# Mutating an antibody Fv against FliW

An isoleucine on a loop otherwise rich in charged and polar residues marked this site on FliW, a flagellar assembly factor from Bacillota. An antibody Fv was mutated against it, and each variant was compared with the template, the best design so far. All structures and changes in binding came from computation, not experiment.

Target: MSLSVASVQEDNIEYEKTINFIDGIPGFEEYKKFVIVNNADEKNPFHKLQSVENEELSFIIINPFVFKHDYEFDLPDWFIKKLEIENEKDLAIYTIVVVPEDITKMTANLLGPIIINIKNMTGKQIVLDDKRYTTKYLIIDEQKNRQEL

Starting Fv: VH: DVQLQESGPSLVKPSQTLSLTCSVTGDSNIIRLVSWIRKFPGNRLEYMGFVVDEFITGYNPSLKSRISITRDTSKNQYYLDLNSVTTEDTATYYCANLAIGYWGQGTLVTVSA VL: DIVLTQSPATLSVTPGNSVSLSCRASQSIDDNLHWYQQKSHESPRLLIKYATELQSGIPSRFSGSGSGTDFTLSINSVETEDFGMYFCQQSKTRNPTFGGGTKLEIK

Structure prediction before any mutation:
Amino acid sequence: MSLSVASVQEDNIEYEKTINFIDGIPGFEEYKKFVIVNNADEKNPFHKLQSVENEELSFIIINPFVFKHDYEFDLPDWFIKKLEIENEKDLAIYTIVVVPEDITKMTANLLGPIIINIKNMTGKQIVLDDKRYTTKYLIIDEQKNRQEL
Amino acid sequence: DVQLQESGPSLVKPSQTLSLTCSVTGDSNIIRLVSWIRKFPGNRLEYMGFVVDEFITGYNPSLKSRISITRDTSKNQYYLDLNSVTTEDTATYYCANLAIGYWGQGTLVTVSA
Amino acid sequence: DIVLTQSPATLSVTPGNSVSLSCRASQSIDDNLHWYQQKSHESPRLLIKYATELQSGIPSRFSGSGSGTDFTLSINSVETEDFGMYFCQQSKTRNPTFGGGTKLEIK
């Protein structure tokens, strides 16, 4: 059984509440506890995902539906069970943003969304099996994505 | 059809704050990179800084103590504040999205007593 | 800061002839070099992205070459509308810098 995710809804995440990333985040598996730092402007789509175990570890994340309106994917049954997902409305979806020295080359990882079950505050990054998406989707210079696709 | 347009005072007195507005129209994207650039008499261009939304900013180190670049999400407007100006800040000020190469028309600001 | 040095400062040319404008970076910027044209009383106009990529809507008589520290803007068969200032700009860092410009004027 799978669960289809497609959404343009605003984030329902509780700021400063601990999220348990059950397998950590790839490359940083020893860190499992994170918070989303409070962002005073509710309309700002960018967030900071901060490790509570390592002050030096944080990720910039973004709600992908604000720039990729047709973003959609299926969650496989094993993932649904692992996060104990009961309803798609209980999910918060983010993608990790890479901000390089050249700011125009800022990217979001559409292939590897972060899924948070807001009912139990657990999270996990999934790697989608979907050739429509890249790990390096340009969010500032969107015309260049069309040239590369 | 993205358009950027600068607005604000054309004359500012020394020691005051220069405040300019960049209005962006015709852009359906929520996430924008807006930069401020100024052109001095003598055709020298200086990058001042950028903002991507209200969260990510960067400033020219020579201006870092005096500059602020911000966004009003409700009005789709971007602001430049430059504190403690001197006559050396006289320039034509542009807002731009350098990723796509679009610039505003520019606004001349003269700093004079 | 990365310094961009443009040469010559002024270039006089008869329409129909071809010219090359130089931009040299104080350190390697790979291909992160862009070329702009600015005519009197106008905003800068992007011509070339990333050293060699012609911007949409720019005539094919413009071309760019180079990488690392040495870059060239070439204008094949200069037209009267091409006179004005030309600037290079680097985007290697979060503090982009501009060259001092080359004025292209009628001979």
């Amino acid at each position: 059984m799978s669960l289809s995710v497609a959404s343009v809804q605003e984030d329902n995440i509780e700021y400063e509440k601990t999220i348990n990333f059950i397998d950590g985040i790839p490359g940083f598996e020893e860190y499992k506890k994170f918070v989303i730092v409070n962002n005073a402007d509710e309309k700002n789509p960018f967030h900071k995902l901060q490790s509570v175990e390592n002050e030096e570890l944080s990720f910039i994340i973004i709600n992908p539906f604000v720039f990729k309106h047709d973003y959609e994917f299926d969650l496989p049954d094993w993932f649904i069970k692992k996060l104990e997902i009961e309803n798609e409305k209980d999910l918060a979806i983010y993608t990790i943003v890479v901000v390089p020295e050249d700011i125009t080359k800022m990217t979001a990882n559409l292939l590897g969304p972060i899924i948070i079950n807001i009912k139990n505050m657990t999270g996990k990054q999934i790697v989608l099996d979907d050739k429509r998406y890249t790990t390096k989707y340009l969010i500032i210079d969107e015309q260049k994505n069309r040239q590369e696709l | 059809d993205v358009q950027l347009q600068e607005s604000g005072p054309s004359l500012v007195k020394p020691s005051q704050t220069l405040s300019l507005t960049c209005s962006v129209t015709g852009d359906s994207n929520i996430i924008r990179l807006v930069s401020w650039i100024r052109k001095f008499p003598g055709n020298r261009l200086e990058y001042m800084g950028f903002v991507v939304d209200e969260f990510i900013t960067g400033y020219n180190p020579s201006l870092k103590s005096r500059i602020s670049i911000t966004r009003d999400t409700s009005k789709n407007q971007y602001y430049l504040d430059l504190n403690s100006v001197t006559t050396e800040d006289t320039a034509t000020y542009y807002c731009a999205n350098l990723a796509i190469g679009y610039w505003g028309q520019g606004t001349l600001v003269t700093v004079s007593a | 800061d990365i310094v961009l040095t443009q040469s010559p400062a002024t270039l006089s040319v008869t329409p129909g002839n071809s010219v090359s404008l130089s931009c040299r970076a104080s350190q390697s910027i790979d291909d992160n070099l862009h070329w702009y044209q600015q005519k009197s009383h106008e905003s800068p106009r992007l011509l070339i992205k990333y050293a060699t990529e012609l911007q949409s809507g720019i005539p094919s008589r413009f071309s760019g070459s180079g990488s690392g520290t040495d870059f060239t803007l070439s204008i094949n068969s200069v037209e009267t509308e091409d006179f004005g200032m030309y600037f290079c700009q680097q985007s290697k860092t979060r503090n982009p810098t501009f060259g001092g410009g080359t004025k292209l004027e009628i001979k």

The prefixes H: and L: denote the heavy and light chains, and unprefixed residues belong to FliW. Numbering is sequential along each chain, not an antibody scheme.

That isoleucine, I103, initially lay against H:L33 and H:F50. The heavy chain also covered hydrophobic residues including F46, while the light chain made mostly polar contacts with V99 through K105, D141 and K144.

## H:L33S

Serine at this CDR-H1 position was predicted to bind far more weakly. Leucine had packed against I103 and I140, whereas the variant could not be placed reliably on FliW. A small hydroxyl side chain probably left both isoleucines poorly covered.

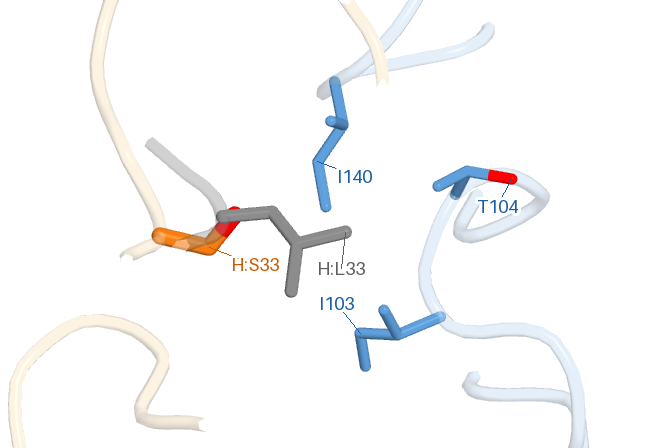
H:L33S is shown with the old side chain in gray, the new in orange, and target residues I103, T104 and I140 in blue. Each close-up shows one of several predicted models, with close polar atoms joined by dashes; some don't hold up in repeat predictions, and the text doesn't count them.

## L:R94M

This CDR-L3 mutation weakened predicted binding. Arginine had hydrogen-bonded to the backbone of V99 and P100 and rested against E101, with which it also shared a main-chain hydrogen bond. No dependable binding geometry emerged for methionine, which is similarly flexible but has no side-chain hydrogen-bond donors.

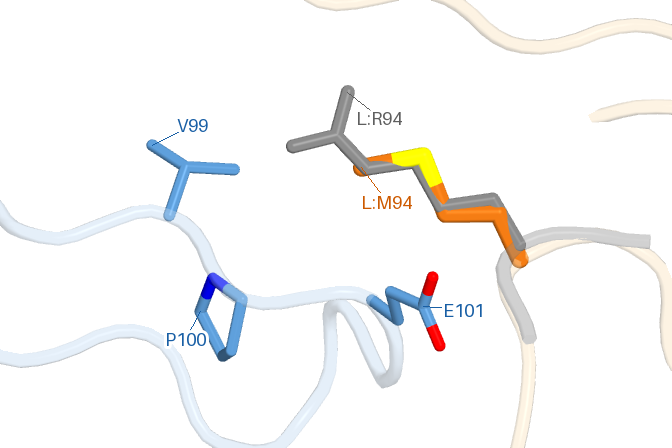
L:R94M is shown beside V99, P100 and E101.

## L:R94Y

With tyrosine here, the Fv was predicted to bind much more weakly. Its placement was uncertain, but one hydroxyl on a rigid ring seemed a poor substitute for a guanidinium group that reached the backbone at both V99 and P100.

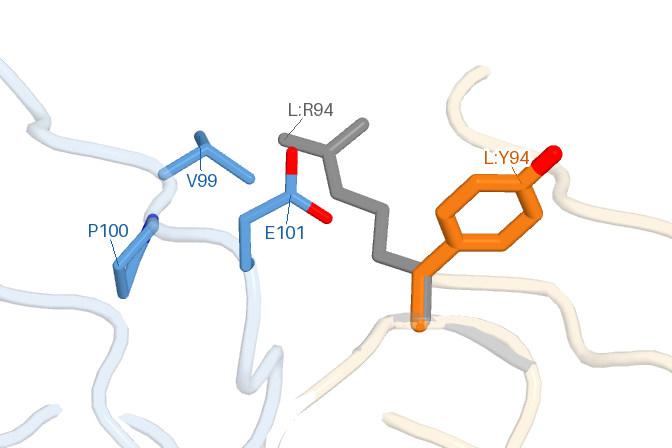
L:R94Y is laid onto the template's pose near V99, P100 and E101.

## L:R94F

Phenylalanine also gave far weaker predicted binding, again without a trustworthy model of the complex. All three replacements removed arginine's charge and its multiple donors, suggesting that nonpolar bulk alone did not satisfy this stretch of loop.

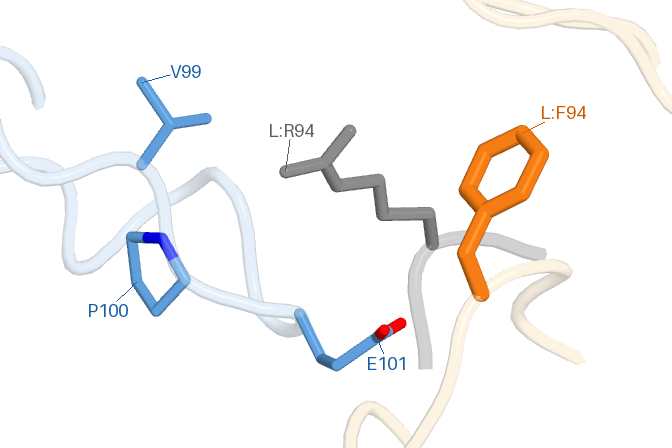
L:R94F is overlaid on the template's pose beside V99, P100 and E101.

## H:L33Q

The glutamine variant was predicted to bind far more weakly. It had no well-defined position on the target. Since glutamine is much nearer leucine's size than serine is, polarity beside I103 and I140 was a plausible shared problem.

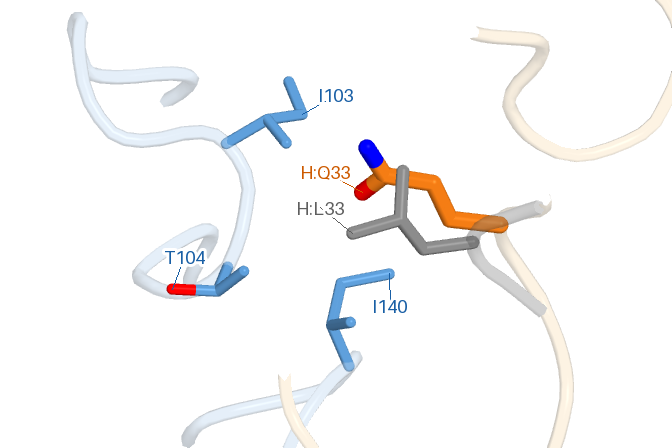
H:L33Q is superimposed on the template's pose with I103, T104 and I140.

## L:N32H

Histidine in CDR-L1 was predicted to bind more tightly, and this variant became the template. Asparagine had hydrogen-bonded to K105; histidine instead bonded to D102 and packed against it. An imidazole can donate a hydrogen bond to a carboxylate while offering a flat contact surface, which may have explained the gain.

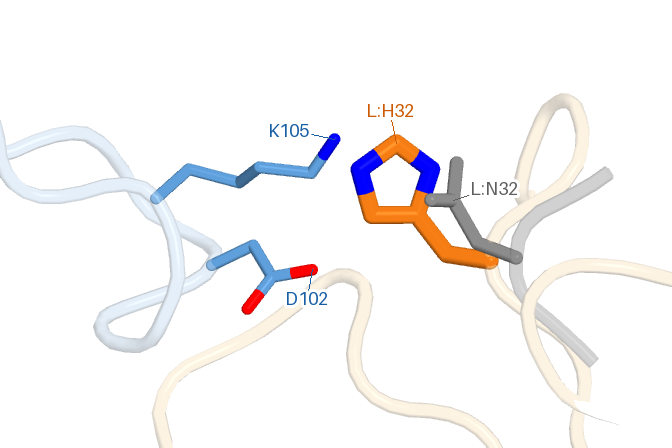
L:N32H is shown with D102 and K105.

## L:Y50H

Against the new template, this CDR-L2 variant was predicted to bind more weakly. In that template, tyrosine lay along K105 and hydrogen-bonded to D102 and T104. Histidine kept only the K105 contact, presumably being too short to reach the others. A new contact between H:I31 and V66 did not compensate.

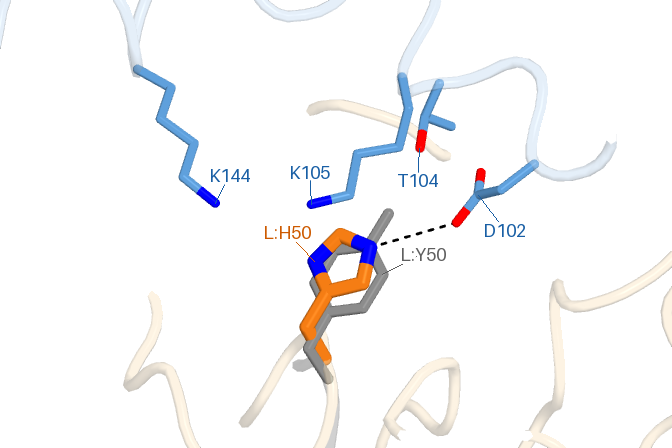
L:Y50H is shown among D102, T104, K105 and K144.

## L:S91K

Predicted binding fell sharply with lysine at this CDR-L3 position. Serine had hydrogen-bonded to D102, but lysine only grazed D102 and T104. Elsewhere, L:K49 lost its salt bridge with D141, while H:V52 gained contact with M106. Despite its complementary charge, lysine was probably too long to replace serine's close-range bond.

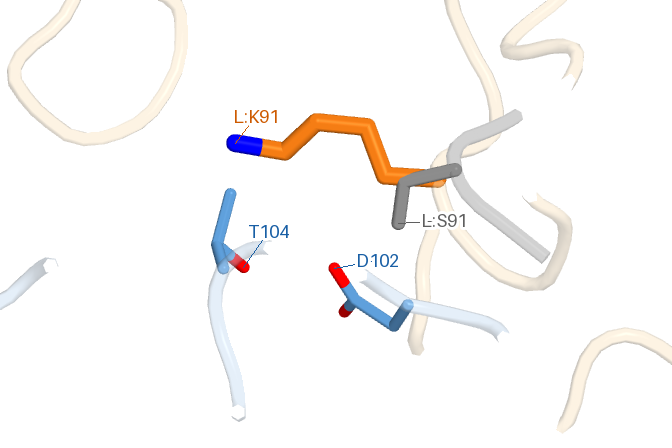
L:S91K is shown next to D102 and T104.

## L:K49Y

This framework variant was predicted to bind about as tightly as the template and was not kept. Lysine's salt bridge with D141 gave way to tyrosine packing against K144 and hydrogen-bonding to Q147. H:A99 gained a backbone hydrogen bond to K144 and H:I100 settled against D141, but the salt bridge between L:E53 and K144 disappeared. Gains and losses apparently cancelled.

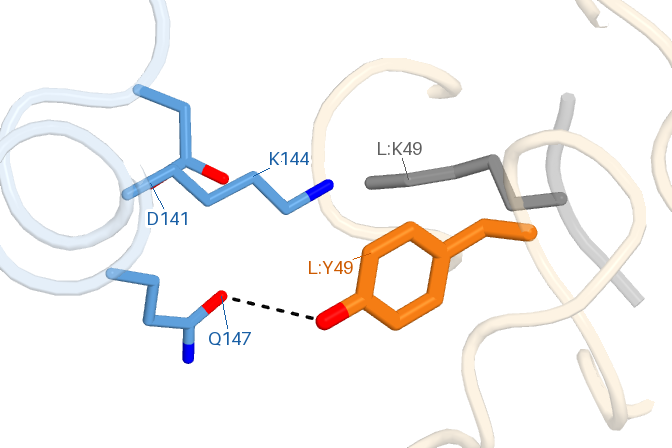
L:K49Y is shown with D141, K144 and Q147.

## H:L33M

Methionine was predicted to bind more weakly than leucine. It retained I103 and I140 and added T104, but L:H32 lost its hydrogen bond to D102. The longer side chain may have nudged the target loop. Together with serine and glutamine, this suggested that both hydrophobicity and shape mattered here.

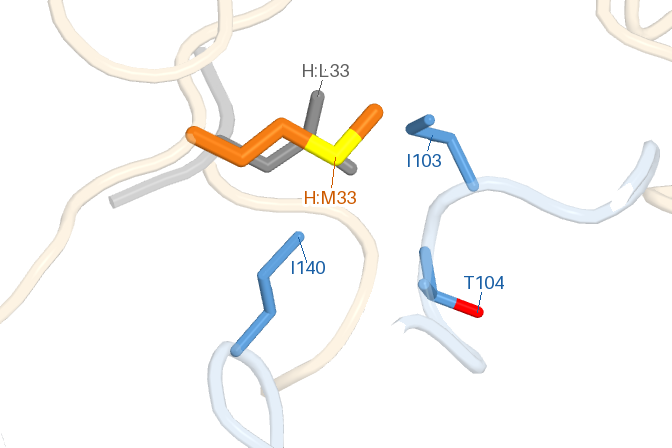
H:L33M is shown against I103, T104 and I140.

## L:Y50R

Arginine here made predicted binding much weaker. Tyrosine had engaged D102, T104 and K105, whereas the variant yielded no reliable arrangement. Repulsion from K105 was possible, and like histidine, arginine lacked the ring-mounted hydroxyl that seemed to suit this spot.

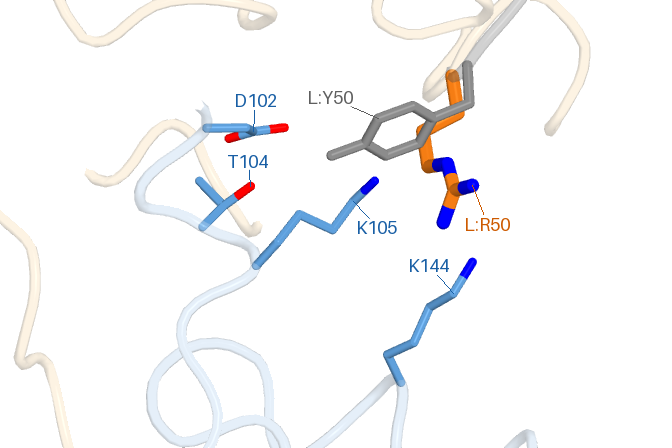
L:Y50R is shown near D102, T104, K105 and K144.

## L:E53A

Trimming this CDR-L2 glutamate to alanine left predicted binding essentially unchanged, so the template stayed. The salt bridge with K144 vanished, and alanine made no lasting contact. Surface salt bridges often contribute little because water solvates the separated charges well, which may have applied here.

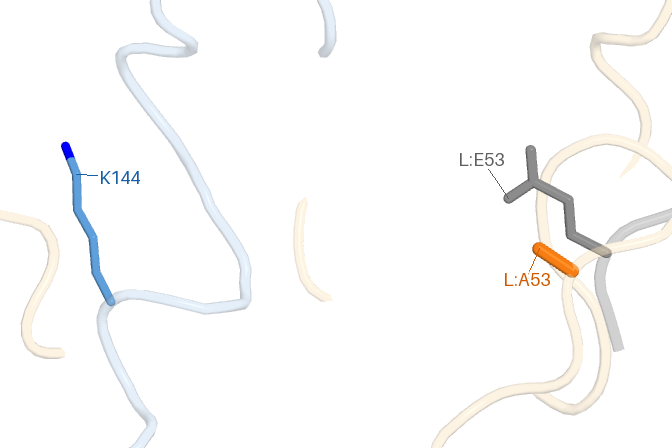
L:E53A is shown with K144.

## L:K92G

The variant with glycine in CDR-L3 was predicted to bind far more weakly. The contacts did not explain this: lysine had merely brushed E101 and D102, glycine still brushed E101, and H:V52 gained contact with M106. Glycine might have loosened the loop carrying L:S91 and L:R94.

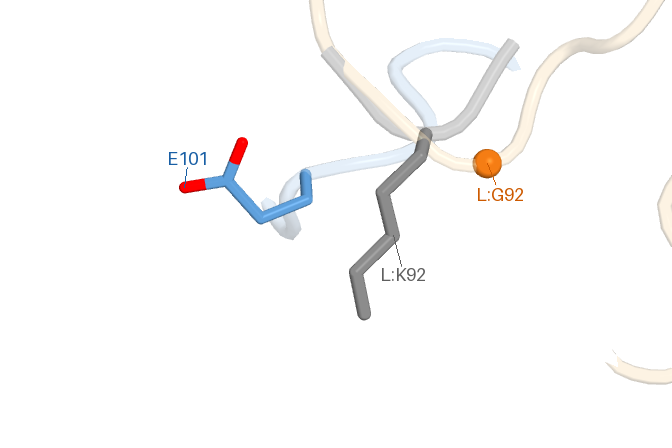
L:K92G is shown beside E101.

## H:I100F

With phenylalanine in CDR-H3, the Fv was predicted to bind more tightly, and the mutation was kept. Isoleucine had scarcely reached D141, whereas the larger ring packed against it. H:D53 also gained a hydrogen bond to N44, and L:R94 met I103. Conversely, H:F55 left F46, and L:K49 came near the like-charged K144. The benefit may therefore have reflected a wider adjustment as well as the ring's own contact.

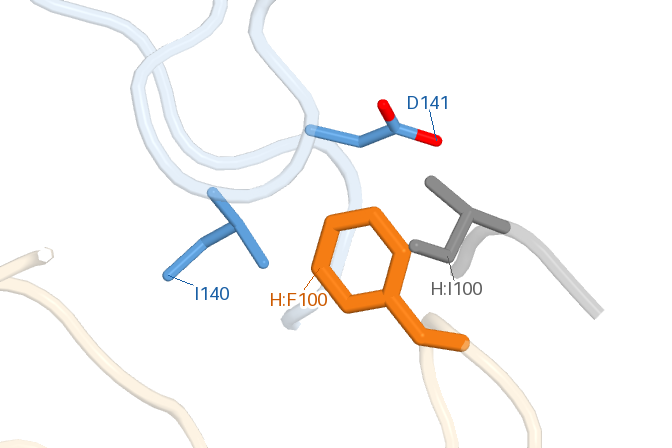
H:I100F is shown with I140 and D141.

## The design carrying L:N32H/H:I100F

The best design combined L:N32H/H:I100F. It was predicted to bind far more tightly than the starting Fv, and its interface was modelled with confidence.

Final Fv: VH: DVQLQESGPSLVKPSQTLSLTCSVTGDSNIIRLVSWIRKFPGNRLEYMGFVVDEFITGYNPSLKSRISITRDTSKNQYYLDLNSVTTEDTATYYCANLAFGYWGQGTLVTVSA VL: DIVLTQSPATLSVTPGNSVSLSCRASQSIDDHLHWYQQKSHESPRLLIKYATELQSGIPSRFSGSGSGTDFTLSINSVETEDFGMYFCQQSKTRNPTFGGGTKLEIK

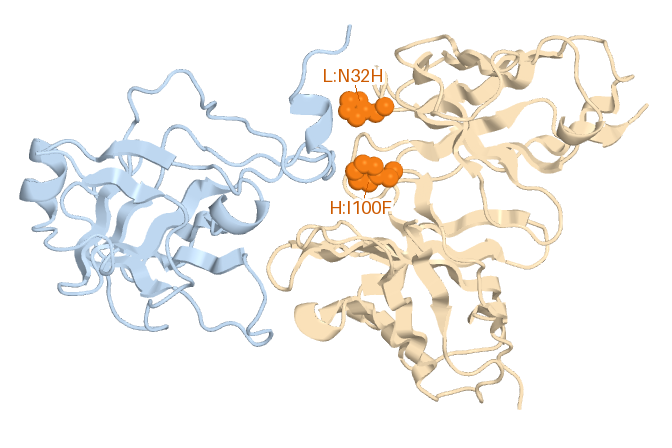
The whole final complex is shown with FliW in pale blue, the Fv in pale orange, and the L:N32H/H:I100F side chains as orange spheres.

## What FliW wanted from a binder

The predictions favored a close fit around the I103 loop. That meant leucine at H:33 against I103 and I140, and arginine at L:94 for the backbone of V99 and P100. Around D102, they favored hydrogen-bonding side chains of suitable reach: histidine at L:32, tyrosine at L:50 and a small serine at L:91, although the serine's bond was not evident in the final model. Phenylalanine was preferred to isoleucine at H:100, beside D141. H:I31, H:V52 and H:I56 covered F46 with nonpolar side chains, but were never varied.

The predictions disfavored polar or longer residues at H:33, uncharged replacements at L:94, histidine or arginine at L:50, lysine at L:91 and glycine at L:92. The charges at L:49 and L:53 could each be removed with little predicted effect, suggesting that packing and well-placed hydrogen bonds counted for more than those salt bridges.